Redesigning a Minibinder Against Mycobacterium D,D-Heptose 1,7-Bisphosphate Phosphatase

The target is D,D-heptose 1,7-bisphosphate phosphatase from Mycobacterium; the sequence shown may be one domain of it. The binder is a minibinder of 71 residues.

Target sequence: MDLRNVRTVFLDRDGTINVKAAEGEYIRSPEELVLLPGAATAIAALNAAGLRTVLVTNQRWLSEPSSDSTYFVAIQDRLSQLLAAQGAHLDAAYHCPHAANSCDCRKPLGGMLIRAAVEHGFDVAESVMIGDSDADVQAGRAAGAMTVLLRAGGADNADFVVADLAAAVRLILA

Starting binder sequence: MKVTIEIDPRGNVSYEDPDGHLTVLYAGDAARLEAAIRILERYSDRLSERSRRRLAALRRRLRELRERERR

Backbone model:
Amino acid sequence: MDLRNVRTVFLDRDGTINVKAAEGEYIRSPEELVLLPGAATAIAALNAAGLRTVLVTNQRWLSEPSSDSTYFVAIQDRLSQLLAAQGAHLDAAYHCPHAANSCDCRKPLGGMLIRAAVEHGFDVAESVMIGDSDADVQAGRAAGAMTVLLRAGGADNADFVVADLAAAVRLILA
Amino acid sequence: MKVTIEIDPRGNVSYEDPDGHLTVLYAGDAARLEAAIRILERYSDRLSERSRRRLAALRRRLRELRERERR
């Protein structure tokens, strides 16, 4: 594994950048979004190193009839404001709004990563997917990205396992 | 069939394809705005008249940002 060739960092949102909702719940409004300690500083370090930062997130609750894309945009706007307050930014955000088993983009499938690579014009092999779940690792592997799992201990198929986003970023920038 | 473009007051761009996939591009400086415009130009033959006007507005914004950066 050679992280020195990484030019793009894919980031999961919930549980990687912000505190995730309780099991079975979703963050549905900007007011619910709370950054994890150290996340903004880690992203700022990626920005300073010139790496592209692309968020990829499953948001199945947006398949509900009462929801629409403006809810996702509002949450992402709040995230951008919270990051900017600490000198950090993202370059793009992709989401999967679909119910389970109804698309090719919902993680563990790699569709969001592949779409980002095509649209932004980069080689997915020069990217790394960072997330806190097995679905993130499998999405990265399916797309051909290197993988970093944020977890204390345990067996997995990730290329690297570290405790948090700050550790992942130190690993990438070493 | 049509891709729709929205621009927020900070100049960030969202676009939605006909299948409902929404993407946010954070275009906070001239280089990132230029990259966003290149992506949107992939869809230029599928833009509504309103979205074409929004893309033109993004091009004007890019010129303005580059002029400010040269000061």

Every structure and every outcome below was computed; none was measured in an experiment.

The site on the target mixes greasy and charged surface. Phe72, Val73, Gln76, Asp77, Ser80 and Gln81 lie on helices, as do Arg115 and Glu119. A strand, Ala92 to His95, offers its backbone, and loops contribute His89, Leu90, Asp91, Pro97 and His98.

The starting binder met this surface mainly with strand 3, its neighbouring loops and helix 1. Binder Leu22 packed against target Phe72, Val73 and His95, and its backbone hydrogen-bonded to His95. Val24 paired backbone to backbone with Ala93. Tyr26, in the loop after the strand, packed against Ser80, Leu90, Asp91, Ala92 and Ala93, and hydrogen-bonded to Gln76. Around these, Arg10 formed a salt bridge with Asp77, Asp17 formed one with Arg115, and Tyr15 and Tyr43 hydrogen-bonded to Glu119. Asp8 sat close to Asp77, two negative charges facing each other.

Each design below changed the running best, meaning the best design so far, and was compared with it.

1. The first design carried the edit R42Y. Arg42 sits on helix 1 of the binder, where it lay against the target's Glu119. The edited design was expected to be a much weaker binder, so the starting design remained the running best. The model found no placement of Tyr42 that it could trust. A likely reason is charge: arginine is positive and suits the negative Glu119, while tyrosine is neutral.

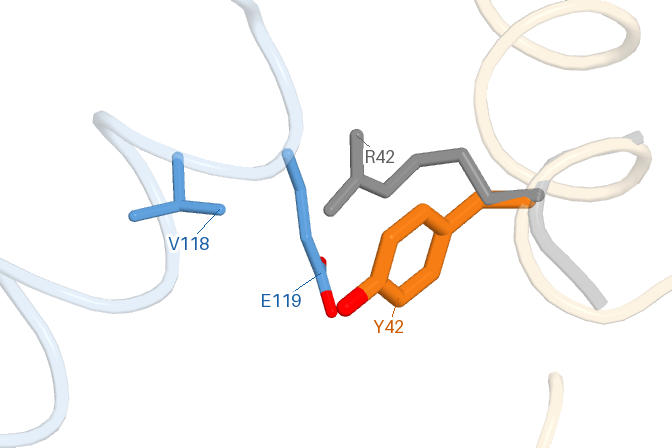
R42Y beside target residues Val118 and Glu119, with the old side chain in gray, the new one in orange and the target in blue. Here and below, any dashes link polar atoms that lie close in one sampled model; a bond that most other predictions lack is treated as absent in the text.

2. The next design carried Y15D. Tyr15, on strand 2, hydrogen-bonded to the target's Glu119. By the model, the edited design was much less likely to bind, and the running best did not change. Again the binder could not be placed with confidence, so there are no new contacts to read. Aspartate is negative, and the probable problem is that it would face another negative charge at Glu119.

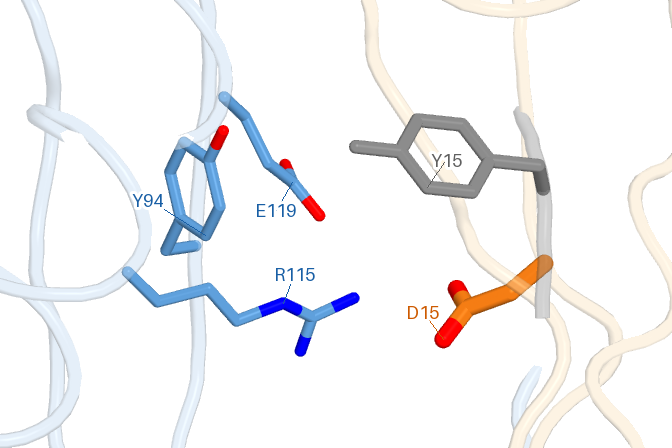
Y15D, laid onto the earlier design's pose, near target residues Tyr94, Arg115 and Glu119.

3. Here the edit was L22A, on strand 3. Leu22 packed against the target's Phe72, Val73 and His95, and its backbone hydrogen-bonded to His95. The modelled interaction got much stronger, and L22A was carried forward in the new running best. Ala22 kept the backbone hydrogen bond but lost the packing. Nearby, His21 now packed against Pro97, and Val24 against Phe72 and Val73. Perhaps the smaller side chain let its neighbours settle closer, though these contacts alone hardly account for so large a gain.

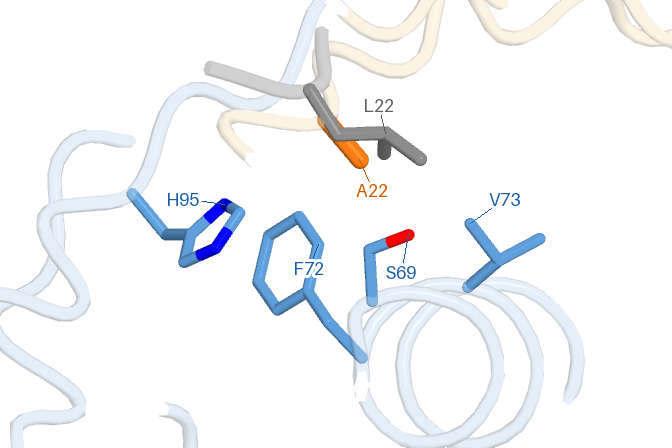
L22A beside target residues Ser69, Phe72, Val73 and His95.

4. This design combined D8K + G20I + R42K. Asp8 lay close to Asp77 of the target, Gly20 made only marginal contact with Ser69 and His95, and Arg42 packed against Glu119. The combination was expected to be a much weaker binder, and the running best stood. The binder settled in a different pose: Lys8 held no steady contact, Ile20 packed against Arg170, and Lys42 came only marginally near Ile172. Because the whole pose moved, the loss cannot be assigned to any one edit.

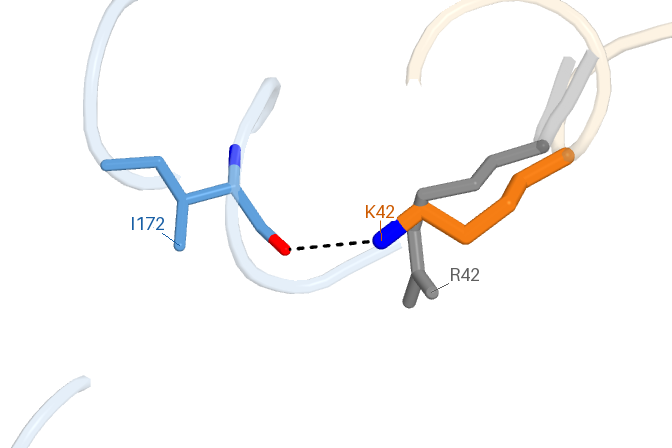
R42K near target residue Ile172, with the old binder laid onto the new pose.

5. The edit was G28Y, in the loop between strand 3 and helix 1. Gly28 had no steady contact with the target. With tyrosine there, the design was more likely to bind, by the model, and G28Y joined L22A in the running best. Tyr28 packed against His89, and Arg32, which had been resting on His89, formed a salt bridge with Asp91 instead. The likely benefit is an aromatic ring set against the histidine ring, where glycine offered no side chain.

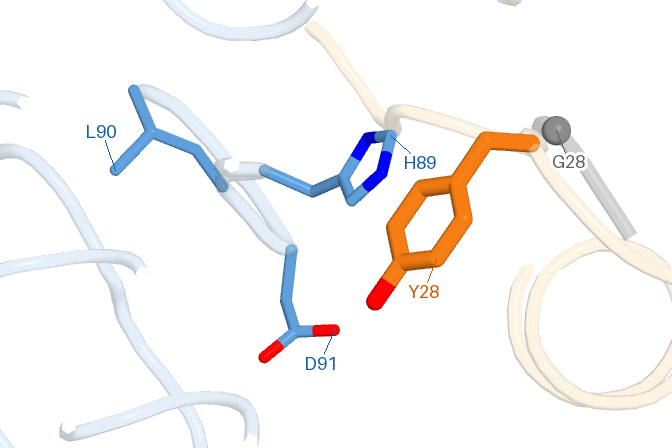
G28Y beside target residues His89, Leu90 and Asp91.

6. H21M came next. His21, on strand 3, packed against the target's Pro97 and His98 and hydrogen-bonded to His98. The modelled interaction became much weaker, so His21 stayed. Met21 turned to other partners: Tyr94, Cys105, Met112 and Arg115. Asp19 gained a salt bridge with Arg115, while Val24 lost its packing on Gln76. Methionine cannot replace histidine's hydrogen bond, but with so many contacts gained, the picture does not really explain the size of the drop.

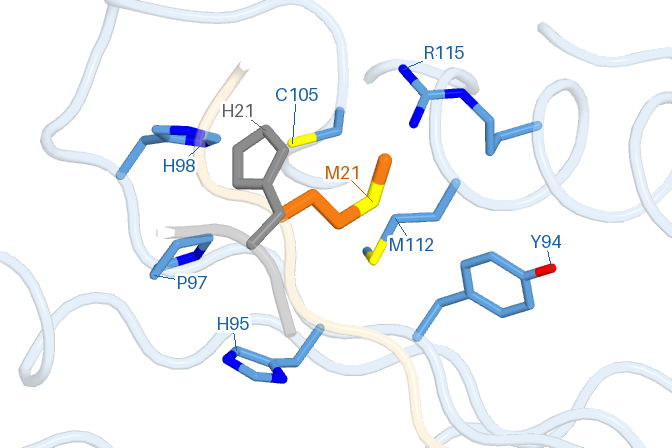
H21M among target residues Tyr94, His95, Pro97, His98, Cys105, Met112 and Arg115.

7. This design tested V24F. Val24, in the middle of strand 3, packed against Val73 and Gln76 and shared a backbone-to-backbone hydrogen bond with Ala93. The edited design was predicted to bind less well, and valine was kept. Phe24 preserved the backbone bond and touched more of the target, packing on Phe72, Val73, Gln76 and Ala93. However, Tyr26 lost its hydrogen bond to Gln76. The larger ring may have crowded that neighbour, so that added packing did not repay the cost.

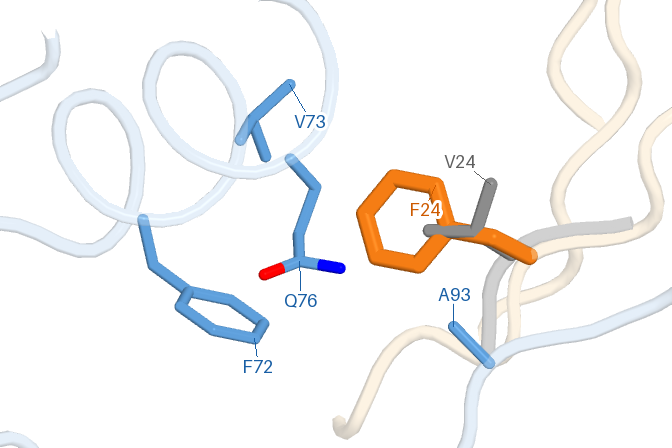
V24F beside target residues Phe72, Val73, Gln76 and Ala93.

8. Three edits were made together: Y28L + R32S + R42Y. Tyr28 packed against His89, Arg32 formed a salt bridge with Asp91, and Arg42 made slight contact with Val118 and Glu119. This design was expected to bind far more weakly, leaving the running best in place. None of the new side chains could be placed reliably. The edits removed two positive charges near acidic target residues as well as an aromatic ring, which may be why, but their shares cannot be separated.

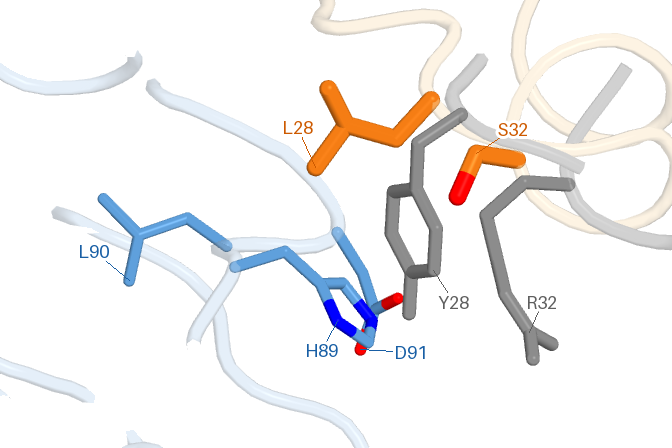
Y28L and R32S near target residues His89, Leu90 and Asp91.

9. The edits were H21M + Y26A + Y28K. His21 touched Pro97 and His98; Tyr26 packed against Ser80, Leu90, Asp91, Ala92 and Ala93 and hydrogen-bonded to Gln76; Tyr28 lay on His89. The model rated binding much less likely, and nothing was carried forward. It gave no dependable pose. Alanine is too small to replace the broad packing of Tyr26, but H21M alone had already been costly in this same background, so no single edit can be blamed.

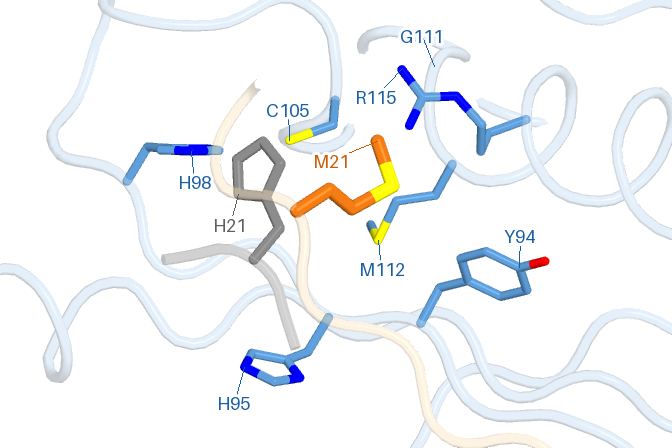
H21M near target residues Tyr94, His95, His98, Cys105, Gly111, Met112 and Arg115.

10. A22Y returned a large side chain to position 22. Ala22 touched the target only through its backbone hydrogen bond to His95. The predicted outcome was a much weaker binder, and alanine remained. Tyr22 kept the backbone bond and packed against His95, yet its neighbours lost ground: His21 left Pro97, Val24 left Gln76, and Tyr26 lost its hydrogen bond to Gln76. A plausible reading is that the bulky ring disturbed the residues around it.

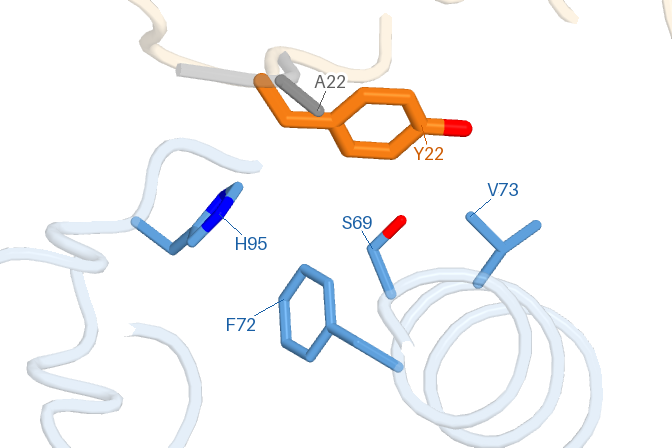
A22Y beside target residues Ser69, Phe72, Val73 and His95.

11. This design joined D8S + Y15R + Y43P. Asp8 faced the like charge of Asp77, while Tyr15 and Tyr43 both hydrogen-bonded to Glu119. The combination was expected to be a weaker binder, so the running best was retained. Ser8 hydrogen-bonded to Asp77, as did Asn12, while Arg10 exchanged its salt bridge there for packing and a backbone hydrogen bond. Arg15 formed a salt bridge with Glu119 but sat near the positive Arg115. Pro43 held no steady contact, and His21 lost its hydrogen bond to His98. The like charges at Arg15 and Arg115 may have contributed, though the three edits cannot be told apart.

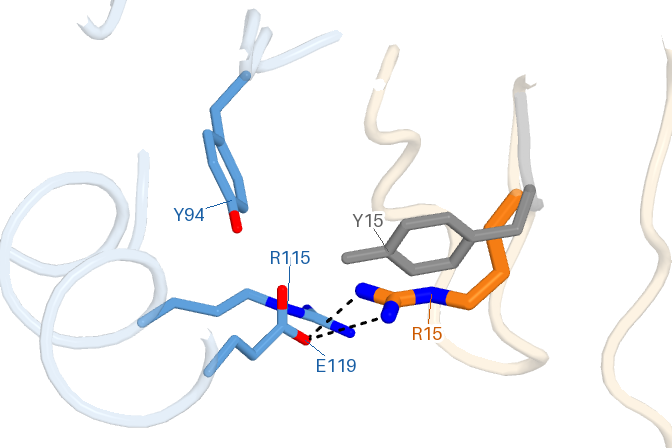
Y15R beside target residues Tyr94, Arg115 and Glu119.

12. The edits R10D + Y15K + Y28F came together. Arg10 formed a salt bridge with Asp77 and packed on Gln81, Tyr15 hydrogen-bonded to Glu119, and Tyr28 packed on His89. By the model, this design was less likely to bind, and none of the edits was kept. Phe28 still packed on His89, and Lys15 formed a salt bridge with Glu119. Asp10, however, now faced Asp77 with the same charge, and His21 lost its contacts with Pro97 and His98. Repulsion at Asp77 is one likely part of the loss.

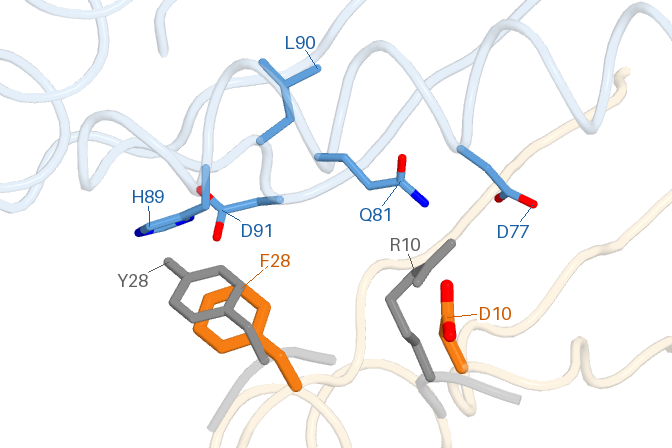
Y28F and R10D near target residues Asp77, Gln81, His89, Leu90 and Asp91.

13. D19E changed a loop residue that had no steady contact with the target. The modelled binding was essentially unchanged, and Asp19 was kept. Glu19 found no steady contact either. Both side chains are negative and differ little in size, which fits the flat result.

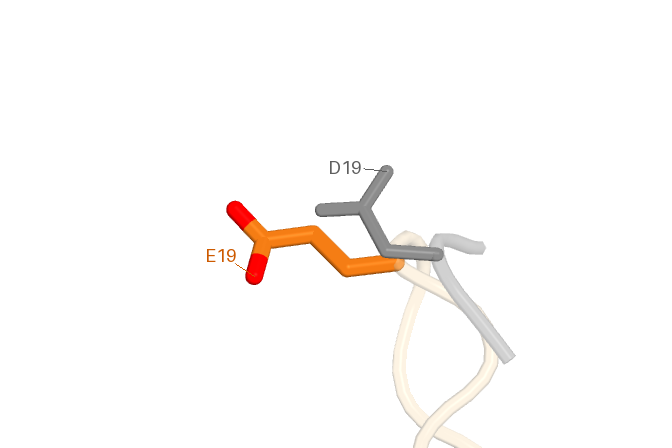
D19E, with no target residue close enough to be drawn.

14. Y28S tested position 28 by itself. Tyr28 packed against His89. Serine there was expected to give a weaker binder, and tyrosine stayed in the running best. Ser28 had no steady contact; Arg32 gave up its salt bridge with Asp91 and went back to His89. This reverses the shift seen with G28Y, and suggests that a small polar side chain cannot do the work of the ring.

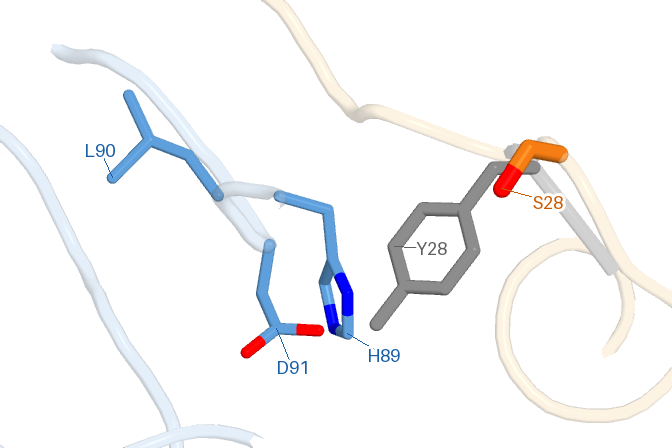
Y28S beside target residues His89, Leu90 and Asp91.

15. This design combined D8S + H21M + A22Y. Asp8 faced Asp77, His21 touched Pro97 and His98, and Ala22 held His95 through its backbone. The modelled interaction got stronger, and all three edits entered the running best alongside G28Y. Ser8 and Asn12 hydrogen-bonded to Asp77; Arg10 lost its salt bridge there but kept contact through packing and its backbone. Met21 packed against Cys105, Met112 and Arg115. Tyr22 packed against Leu62, Phe72 and Pro97, and its backbone bonded to His95. H21M and A22Y had each been costly alone, so the two may suit each other, with methionine leaving Pro97 free for the tyrosine ring. D8S was never tested alone.

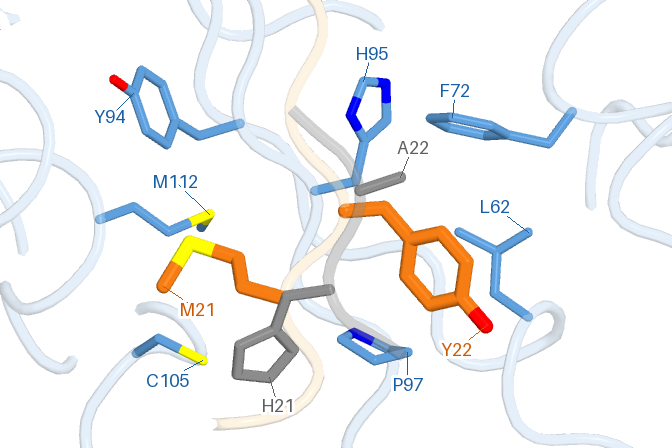
H21M and A22Y among target residues Leu62, Phe72, Tyr94, His95, Pro97, Cys105 and Met112.

16. V24Y revisited the middle of strand 3. Val24 packed against Phe72 and Gln76 and paired with the backbone of Ala93. The prediction barely moved, and valine was kept. Tyr24 preserved the pairing, packed on Gln76 and Asp77, and hydrogen-bonded to Asp77. In exchange, Asn12 lost its hydrogen bonds to Asp77 and Ser80, and Tyr26 lost its own to Gln76. Polar contacts gained and lost seem roughly to have cancelled.

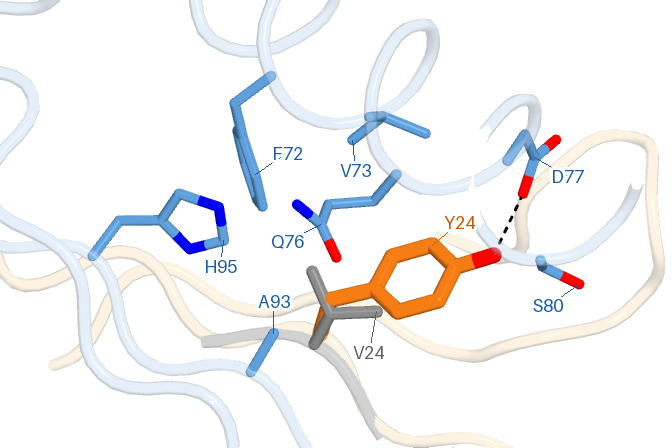
V24Y among target residues Phe72, Val73, Gln76, Asp77, Ser80, Ala93 and His95.

17. The edits were E6M + Y26A + S44R. Glu6 made marginal contact with Val73, Ser44 had no steady contact, and Tyr26 held its broad patch from Gln76 to Ala93. The design was predicted to be a much weaker binder, and the running best stood. No trustworthy pose emerged. Losing the tyrosine's large surface is the likeliest cause, since the other two residues did little at the interface, but Y26A was not tested alone.

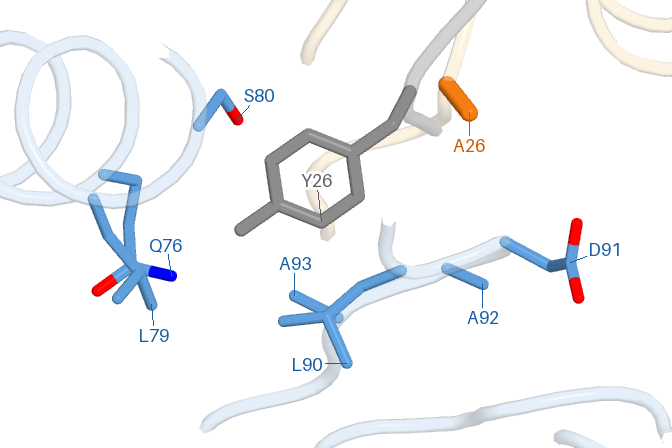
Y26A among target residues Gln76, Leu79, Ser80, Leu90, Asp91, Ala92 and Ala93.

The overall best was therefore the design from paragraph 15. It differs from the start by D8S + H21M + L22Y + G28Y and is expected to be a much stronger binder than the starting design.

Final binder sequence: MKVTIEISPRGNVSYEDPDGMYTVLYAYDAARLEAAIRILERYSDRLSERSRRRLAALRRRLRELRERERR

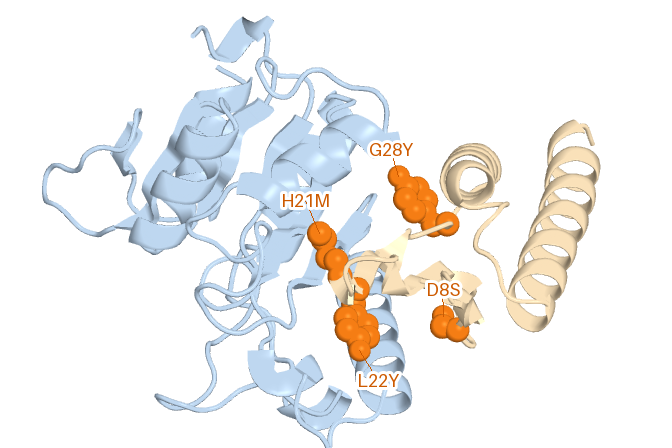
The whole final complex, target in pale blue and binder in pale orange, with the side chains that differ from the start shown as orange spheres.

What does this target want from a binder? The predictions favor a strand that pairs with the target's Ala93 and His95, with side chains chosen as a group. At positions 21 and 22, methionine and tyrosine worked together, in a design that also carried D8S, although each was costly alone in the earlier background. At position 24, valine is a sound choice: phenylalanine was worse and tyrosine no better.

Position 28 needs an aromatic ring against His89. Tyrosine beat both glycine and serine in single edits, while phenylalanine kept the contact but was tried only in company. Tyr26 is best left alone, since both designs that cut it to alanine fared badly, though other edits came with it.

Near Asp77, the predictions lean towards polar or positive side chains, such as Ser8, Arg10 and Asn12, rather than more negative charge. Near Glu119, Tyr15 should not become aspartate; positive replacements formed salt bridges there but appeared only in weaker combinations. Arg42 is also worth keeping, as R42Y was harmful alone, and Arg32 is well placed to meet Asp91. Position 19 tolerated a swap between two acidic residues.

The broadest lesson is to avoid judging an edit by its own new contacts. Several designs gained packing and were still predicted to bind less well, often when neighbouring residues lost their hold.